Q: What is the target, and where does the binder sit?

A: It is a carrier domain-containing protein from Burkholderia, possibly just one domain of it. The site is mostly loops, with several acidic residues and some small hydrophobic ones.

Q: The target sequence is: MSDVTTKHEIIDVIRTELLPALESVAGVDPADIGADTRLLGEGLALDSLDVLDLQVALEGRFRVSLPVLNRALIEASGNSVGGLAALVIEHRSQAAA

The starting binder, a nanobody, is: QGQLVESGGGLVQPGGSLRLSCADAGDAFSTSLMAWYRQAPGKERELVARISSSGRTYYADFVKGRFTISRDNAKSTLYLQMNSLKPEDTAMYYCARLNFRGGSGDDNYWGQGTRVTVSA

Backbone model:
């Protein structure tokens, strides 16, 4: 019983709390961010510093330990907000399963 | 749903200025996140600037201080004022209506592009 936060709730935290704190997201209203929003490339275009800050924020906010959040991991997770949420759930659920 | 039609590109000398326009025939312009991208031959398409429906802006580092993105919601038109142009700015410039909340992959909508050439 270590996971009380749903994927939907994790997505909402990412889009309303964590992403808006990043420099390259400052020009995007949170209302325009959803589960399918792409993090790299033609989406938010996060740079390496943004990604580093995002990993620290995810780990602190959700109390998880993630693999190094680099381009390869982000792409493998779908390059999306929803993919990050799934990654968070995966690393919580592995400890609880 | 709507078409994006860019105009205003052309040939200009280094240090010159151009103003690009993008008319959006769709009915979602005023609530949409809008952007300019560019693509030089042999390079990937890259963000130049974007502007939210409320007017919040973001500029790529290479553009800062030289270009200004703006929008006129009443005319459903997006603008890019380009000053102090350099040969490195030579590219096709694309207007985009961004849909970051789309349900099935990349739902951004792209114009056909307008060519900007900066040479002596």
């Amino acid at each position: 019983m270590s996971d009380v936060t749903t994927k939907h709730e994790i997505i909402d935290v990412i889009r309303t709390e964590l992403l808006p704190a990043l420099e390259s997201v400052a020009g995007v209203d949170p209302a325009d961010i959803g589960a399918d929003t792409r993090l790299l490339g033609e989406g938010l275009a996060l740079d390496s510093l943004d990604v580093l800050d995002l990993q620290v924020a995810l780990e602190g906010r959700f109390r998880v330990s993630l693999p190094v959040l680099n381009r390869a991991l982000i792409e493998a997770s779908g390059n999306s907000v929803g993919g990050l949420a799934a990654l968070v759930i995966e690393h919580r659920s592995q400890a609880a399963a | 749903q709507g078409q994006l039609v860019e105009s205003g590109g052309g040939l200009v000398q280094p240090g010159g200025s151009l103003r690009l326009s993008c008319a959006d025939a769709g009915d979602a312009f005023s609530t949409s996140l809008m952007a300019w991208y560019r693509q030089a031959p042999g390079k990937e398409r890259e963000l130049v600037a974007r502007i939210s429906s409320s007017g919040r802006t973001y500029y790529a580092d290479f553009v800062k201080g030289r270009f200004t993105i703006s929008r006129d919601n009443a005319k459903s038109t997006l603008y890019l004022q380009m000053n102090s142009l350099k040969p490195e700015d030579t590219a096709m410039y694309y207007c985009a209506r961004l849909n970051f909340r789309g349900g099935s992959g990349d739902d951004n909508y792209w114009g056909q592009g307008t060519r900007v050439t900066v040479s002596a």

How should I read the results?

A: All structures and outcomes are computed predictions, untested by experiment. Each variant is compared with the working design, the best so far. Numbering is sequential along each chain, not by an antibody scheme.

Q: What does the first substitution, S52Y, do?

A: The binder's Ser52, in CDR2, hydrogen-bonds to target Asp29. With tyrosine, the design is predicted to bind more weakly. No reliable pose emerges, perhaps because the ring needs too much room.

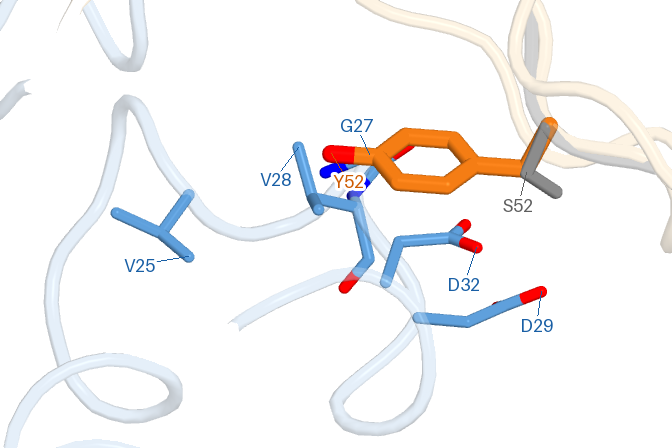
S52Y overlaid on the earlier pose, with the old side chain gray, the new one orange and target residues, including Gly27 and Asp29, blue. The close-ups each come from a single predicted structure, whose polar contacts are dashed; some don't hold up in repeat predictions, and the text doesn't count them.

Q: And R56K, in the same loop?

A: Arg56 forms a salt bridge with target Asp29, rests against Gly27 and hydrogen-bonds to the backbone of Ala26 and Val28. Predicted binding is about the same. Lysine keeps all but the backbone bonds, suggesting that those add little.

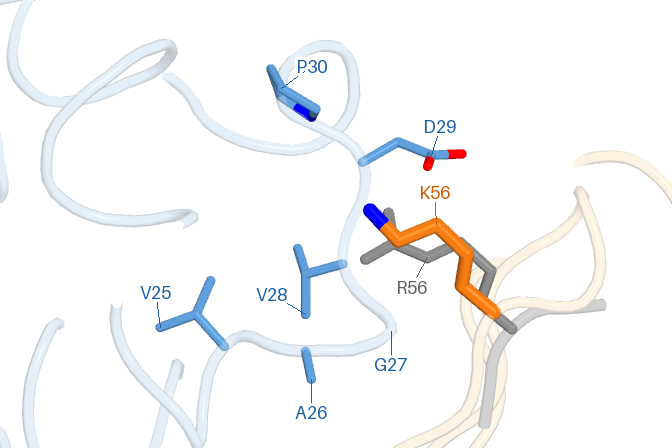
R56K beside target Ala26, Gly27, Val28 and Asp29.

Q: What about R50S?

A: Arg50, also in CDR2, hydrogen-bonds to the target's Ser24 backbone and lies against its Val28. The modelled interface deteriorates. The variant cannot be placed with confidence, and serine is probably too short to reach those partners.

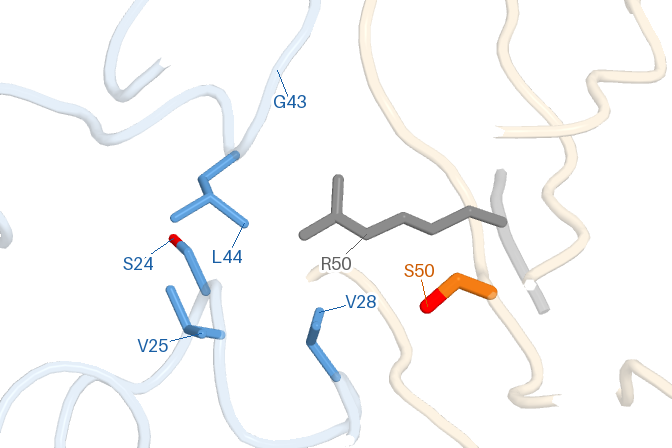
R50S with target Ser24, Val28 and Leu44.

Q: How does N108H fare?

A: Asn108, in CDR3, only grazes target Glu42. The modelled interaction holds level, so asparagine stays. Histidine hydrogen-bonds to the Glu42 backbone, while binder Leu47 gains contact with target Ala45 and binder Arg50 with the target's Leu44 backbone. Binder Arg56 loses its salt bridge, so the changes may cancel.

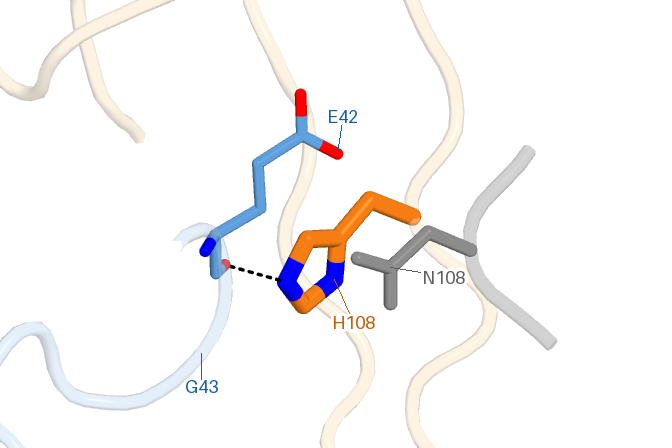
N108H near target Glu42 and Gly43.

Q: What happens with S52R/Y58F?

A: Ser52 bonds to target Asp29, and Tyr58, in CDR2, leans on target Ser24. The modelled interaction gets weaker, and the pose is uncertain. Crowding at position 52 would fit the tyrosine result, but this round cannot separate the substitutions.

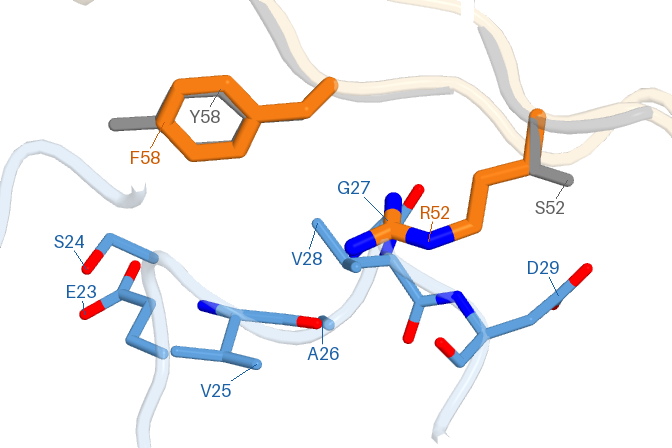
S52R/Y58F overlaid on the earlier pose, with target Glu23 through Asp29.

Q: And T57A/G105D?

A: Thr57 in CDR2 has marginal contact with target Gly27, as does Gly105 in CDR3 with target Arg38. Predicted binding hardly changes, and neither is kept. Asp105 forms a salt bridge with Arg38, Ala57 has no steady partner, and binder Arg56 loses touch with Gly27. The new charge pair may merely offset the losses.

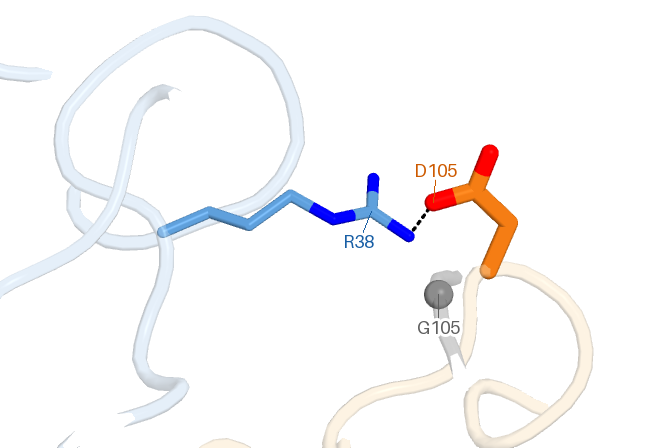
G105D and target Arg38, with the old binder overlaid on the new pose.

Q: What does R101T do?

A: Arg101, in CDR3, lies against target Asp32 and Ile33 and hydrogen-bonds to the Ile33 backbone, though it is near the like charge of target Arg15. The variant is predicted to bind more weakly and has no dependable pose. Arginine's reach probably outweighs any repulsion.

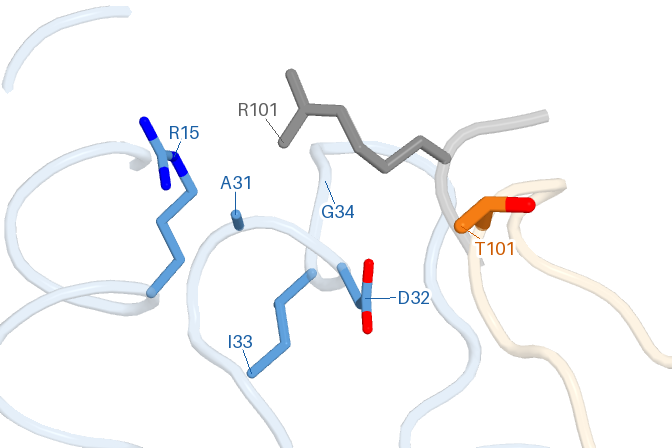
R101T with target Arg15, Asp32 and Ile33.

Q: What about S52K?

A: This replaces the serine hydroxyl that bonds to target Asp29. The modelled interface deteriorates, leaving the binder's placement unclear. Lysine could in principle pair with aspartate, but tyrosine, arginine and lysine are all much larger than serine, which suggests limited space.

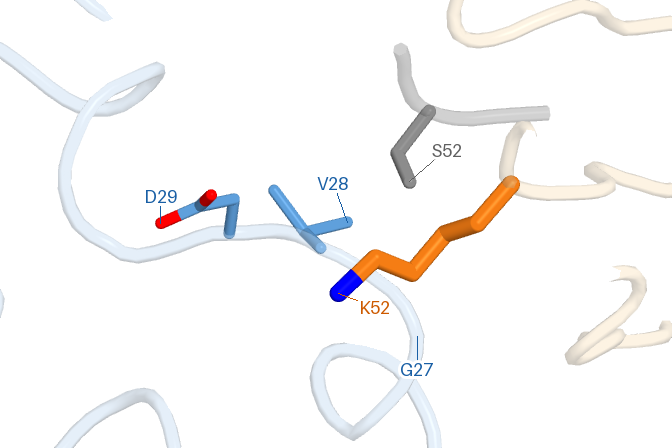
S52K beside target Gly27, Val28 and Asp29.

Q: How does F100L turn out?

A: Phe100, in CDR3, nestles among target Val28, Thr37, Gly43 and Leu44, and its backbone hydrogen-bonds to Thr37. The variant is predicted to bind more tightly and becomes the working design. Leucine retains Val28, Gly43 and hydrogen bonding to Thr37. Binder Leu47 now meets target Ala45, and binder Arg50 and Arg101 gain bonds to the target backbone at Leu44 and Asp32, respectively. A smaller hydrophobic side chain may let the surrounding surfaces settle closer.

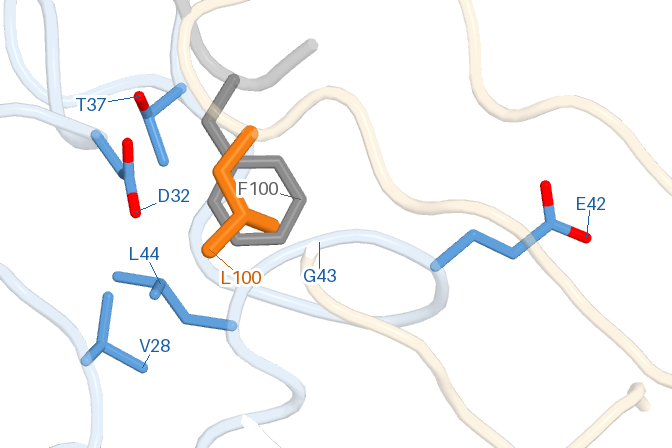
F100L among target Val28, Thr37, Gly43 and Leu44.

Q: What does N108Y do on that background?

A: Asn108 now hydrogen-bonds to the backbone of target Glu42. The modelled interaction gets weaker. Tyrosine rests against target Glu42 and Gly43, and binder Tyr58 picks up target Ala26, but this packing apparently cannot replace the hydrogen bond.

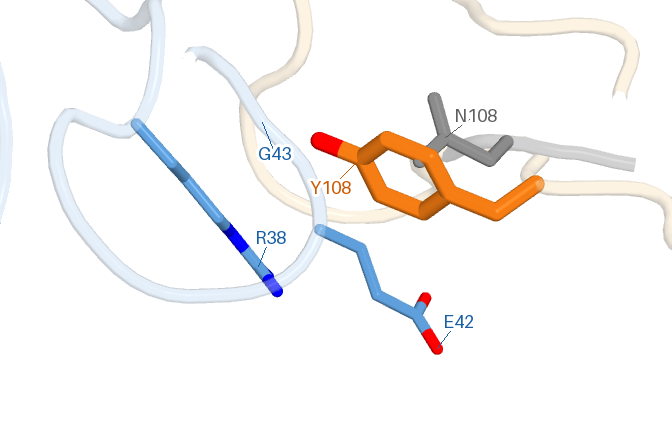
N108Y with target Arg38, Glu42 and Gly43.

Q: And N108K?

A: It replaces the same asparagine, bonded to the target's Glu42 backbone. This variant is predicted to bind far more weakly, with no trustworthy pose. Fit against the backbone seems to matter more here than a charge complementary to glutamate.

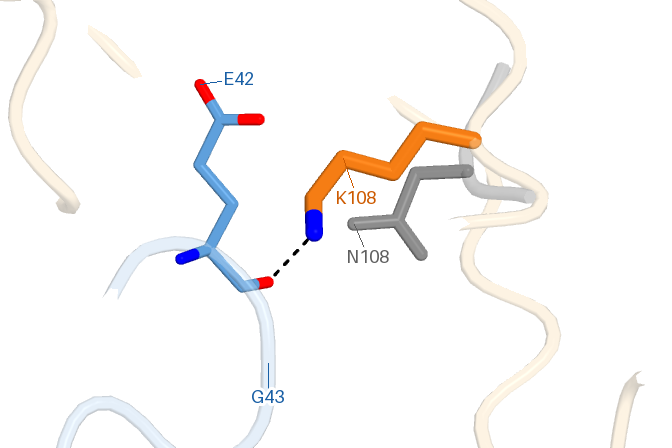
N108K near target Glu42 and Gly43.

Q: What about G103K?

A: Gly103, in CDR3, just brushes target Asp36. The modelled interaction is essentially unchanged, so glycine stays. Lysine lies against Asp36 without a salt bridge, while binder Arg101 loses its backbone bond to target Asp32, possibly an even trade.

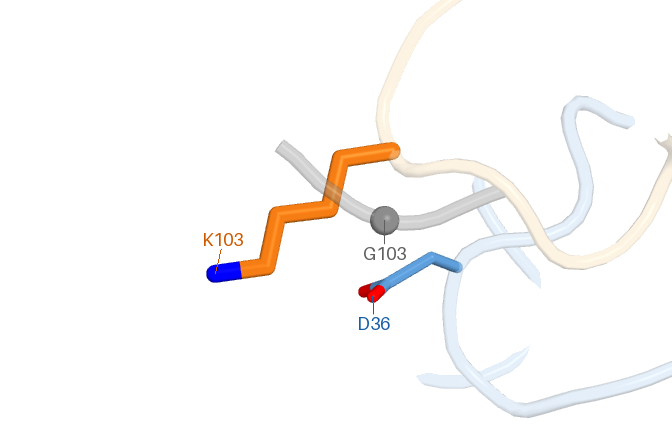
G103K beside target Asp36.

Q: What happens with R56S?

A: In the current working design, Arg56 only rests on target Gly27, with no salt bridge. The modelled interface improves, and R56S is carried forward. Serine scarcely reaches Gly27, so the contacts do not explain the gain. A long, flexible side chain may simply have cost more than it contributed.

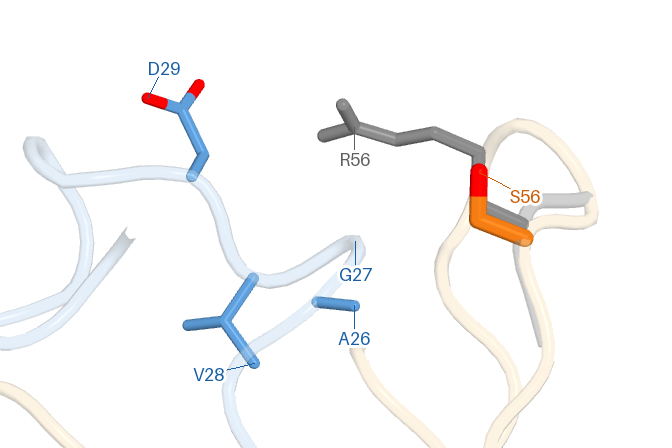
R56S with target Ala26, Gly27 and Asp29.

Q: How does N108H fare in this working design?

A: Asn108 still bonds to the backbone of target Glu42. This time histidine is predicted to bind more weakly. It keeps the bond and adds packing against Glu42, while binder Tyr37 shifts its backbone partner from target Gly41 to Glu42. Histidine was neutral when asparagine had no bond to offer; now its bulk may only disturb a good fit.

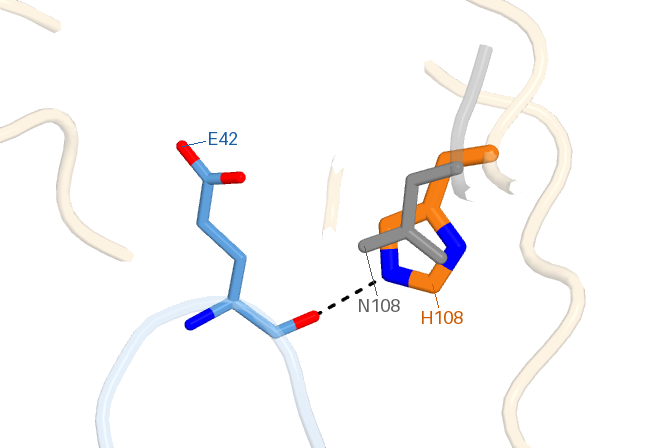
N108H beside target Glu42.

Q: And G105N?

A: Gly105 makes only glancing contact with target Arg38 and Glu42. Predicted binding stays about level, and glycine remains. Asparagine finds no lasting partner, consistent with a tolerant position at the rim.

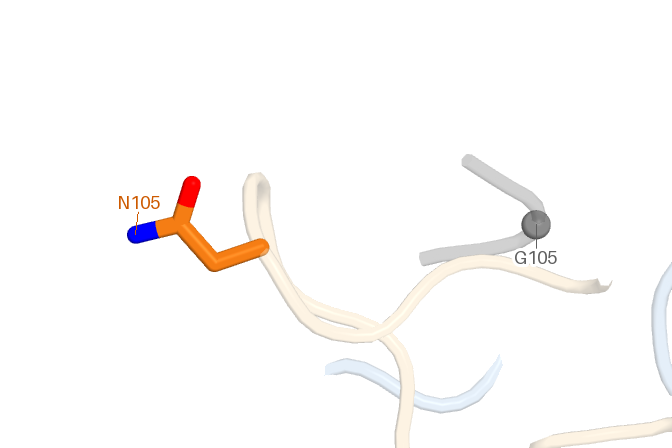
G105N with the old binder overlaid on the new pose and no target residue close enough to draw.

Q: What does S56T/S104D do?

A: Ser56 lightly touches target Gly27, and Ser104, in CDR3, skims target Arg38. The modelled interaction gets stronger, and both enter the working design. Thr56 fits against target Ala26 and Gly27, binder Ser52 also meets Gly27, and Asp104 has no steady contact. Threonine's extra methyl group is a plausible cause, but neither substitution is tested alone.

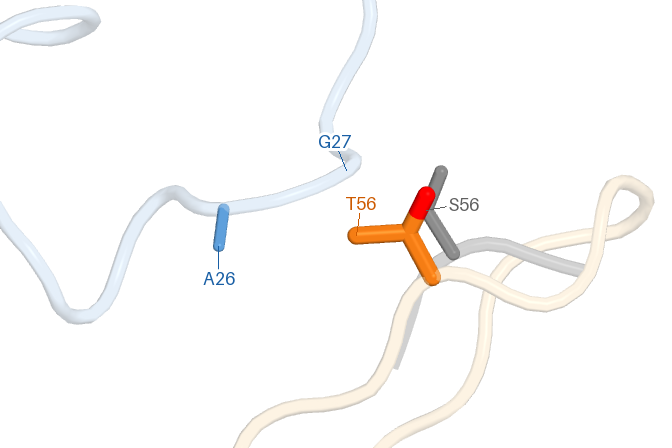
S56T beside target Ala26 and Gly27.

Q: What about L98H?

A: Leu98, in CDR3, has only faint contact with target Glu42. The modelled interface deteriorates sharply, and no reliable pose remains. Direct contacts do not account for this; leucine may support the shape of CDR3 in a way that a polar ring cannot.

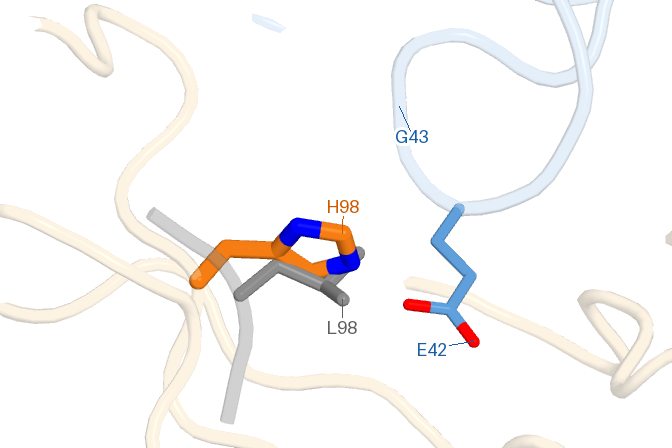
L98H near target Glu42 and Gly43.

Q: And R50S on this background?

A: Arg50 now hydrogen-bonds to the target backbone at Ser24, Ala26 and Leu44. With serine, the design is predicted to bind far more weakly and cannot be placed confidently. The loss is larger than before, probably because arginine now ties separate stretches of the target together.

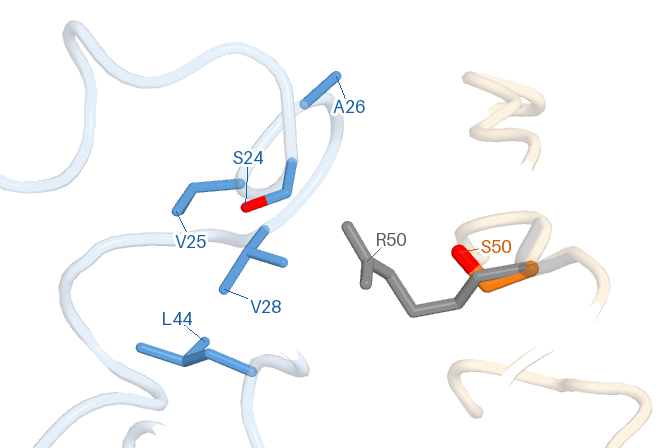
R50S overlaid on the earlier pose, with target Ser24, Ala26 and Leu44.

Q: Which design ranks highest overall?

A: The one carrying R56T/F100L/S104D relative to the start, which is predicted to bind far more tightly and has a confidently modelled interface.

Its sequence is: QGQLVESGGGLVQPGGSLRLSCADAGDAFSTSLMAWYRQAPGKERELVARISSSGTTYYADFVKGRFTISRDNAKSTLYLQMNSLKPEDTAMYYCARLNLRGGDGDDNYWGQGTRVTVSA

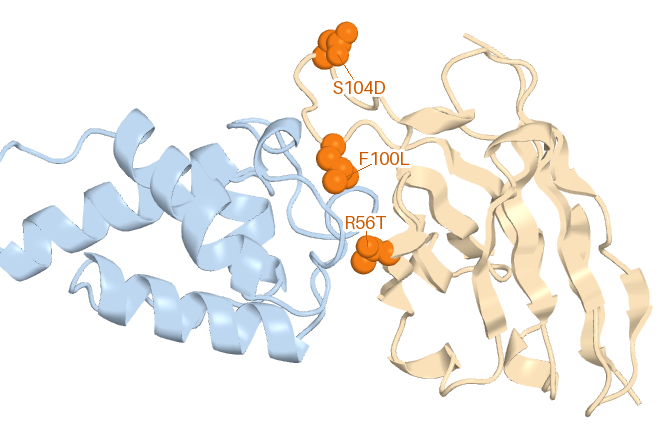
The whole final complex, with the target pale blue, the binder pale orange and the side chains changed by R56T/F100L/S104D as orange spheres.

Q: So what does this target want from a binder?

A: The predictions favor hydrogen bonds to its exposed backbone. Binder Arg50 reaches target Ser24, Ala26 and Leu44; binder Arg101 engages target Ala31, Asp32, Ile33 and Thr37; and binder Asn108 holds target Glu42. At binder position 100, leucine suits the patch around target Val28 and Gly43 better than phenylalanine. Near target Gly27, small side chains are favored: serine at 52, and serine or threonine at 56 once Leu100 is present.

The framework completes the modelled interface, though it is never varied. Its Tyr37, Arg45 and Trp110 surround target Glu42, its Leu47 meets target Ala45, and its Glu44 pairs with target Arg71.

In the binder, the predictions argue against shortening Arg50 or Arg101, enlarging Ser52 or Asn108, and putting histidine in place of Leu98. Adding charge at 103 or 105 brings no clear predicted gain, even with an opposite charge nearby.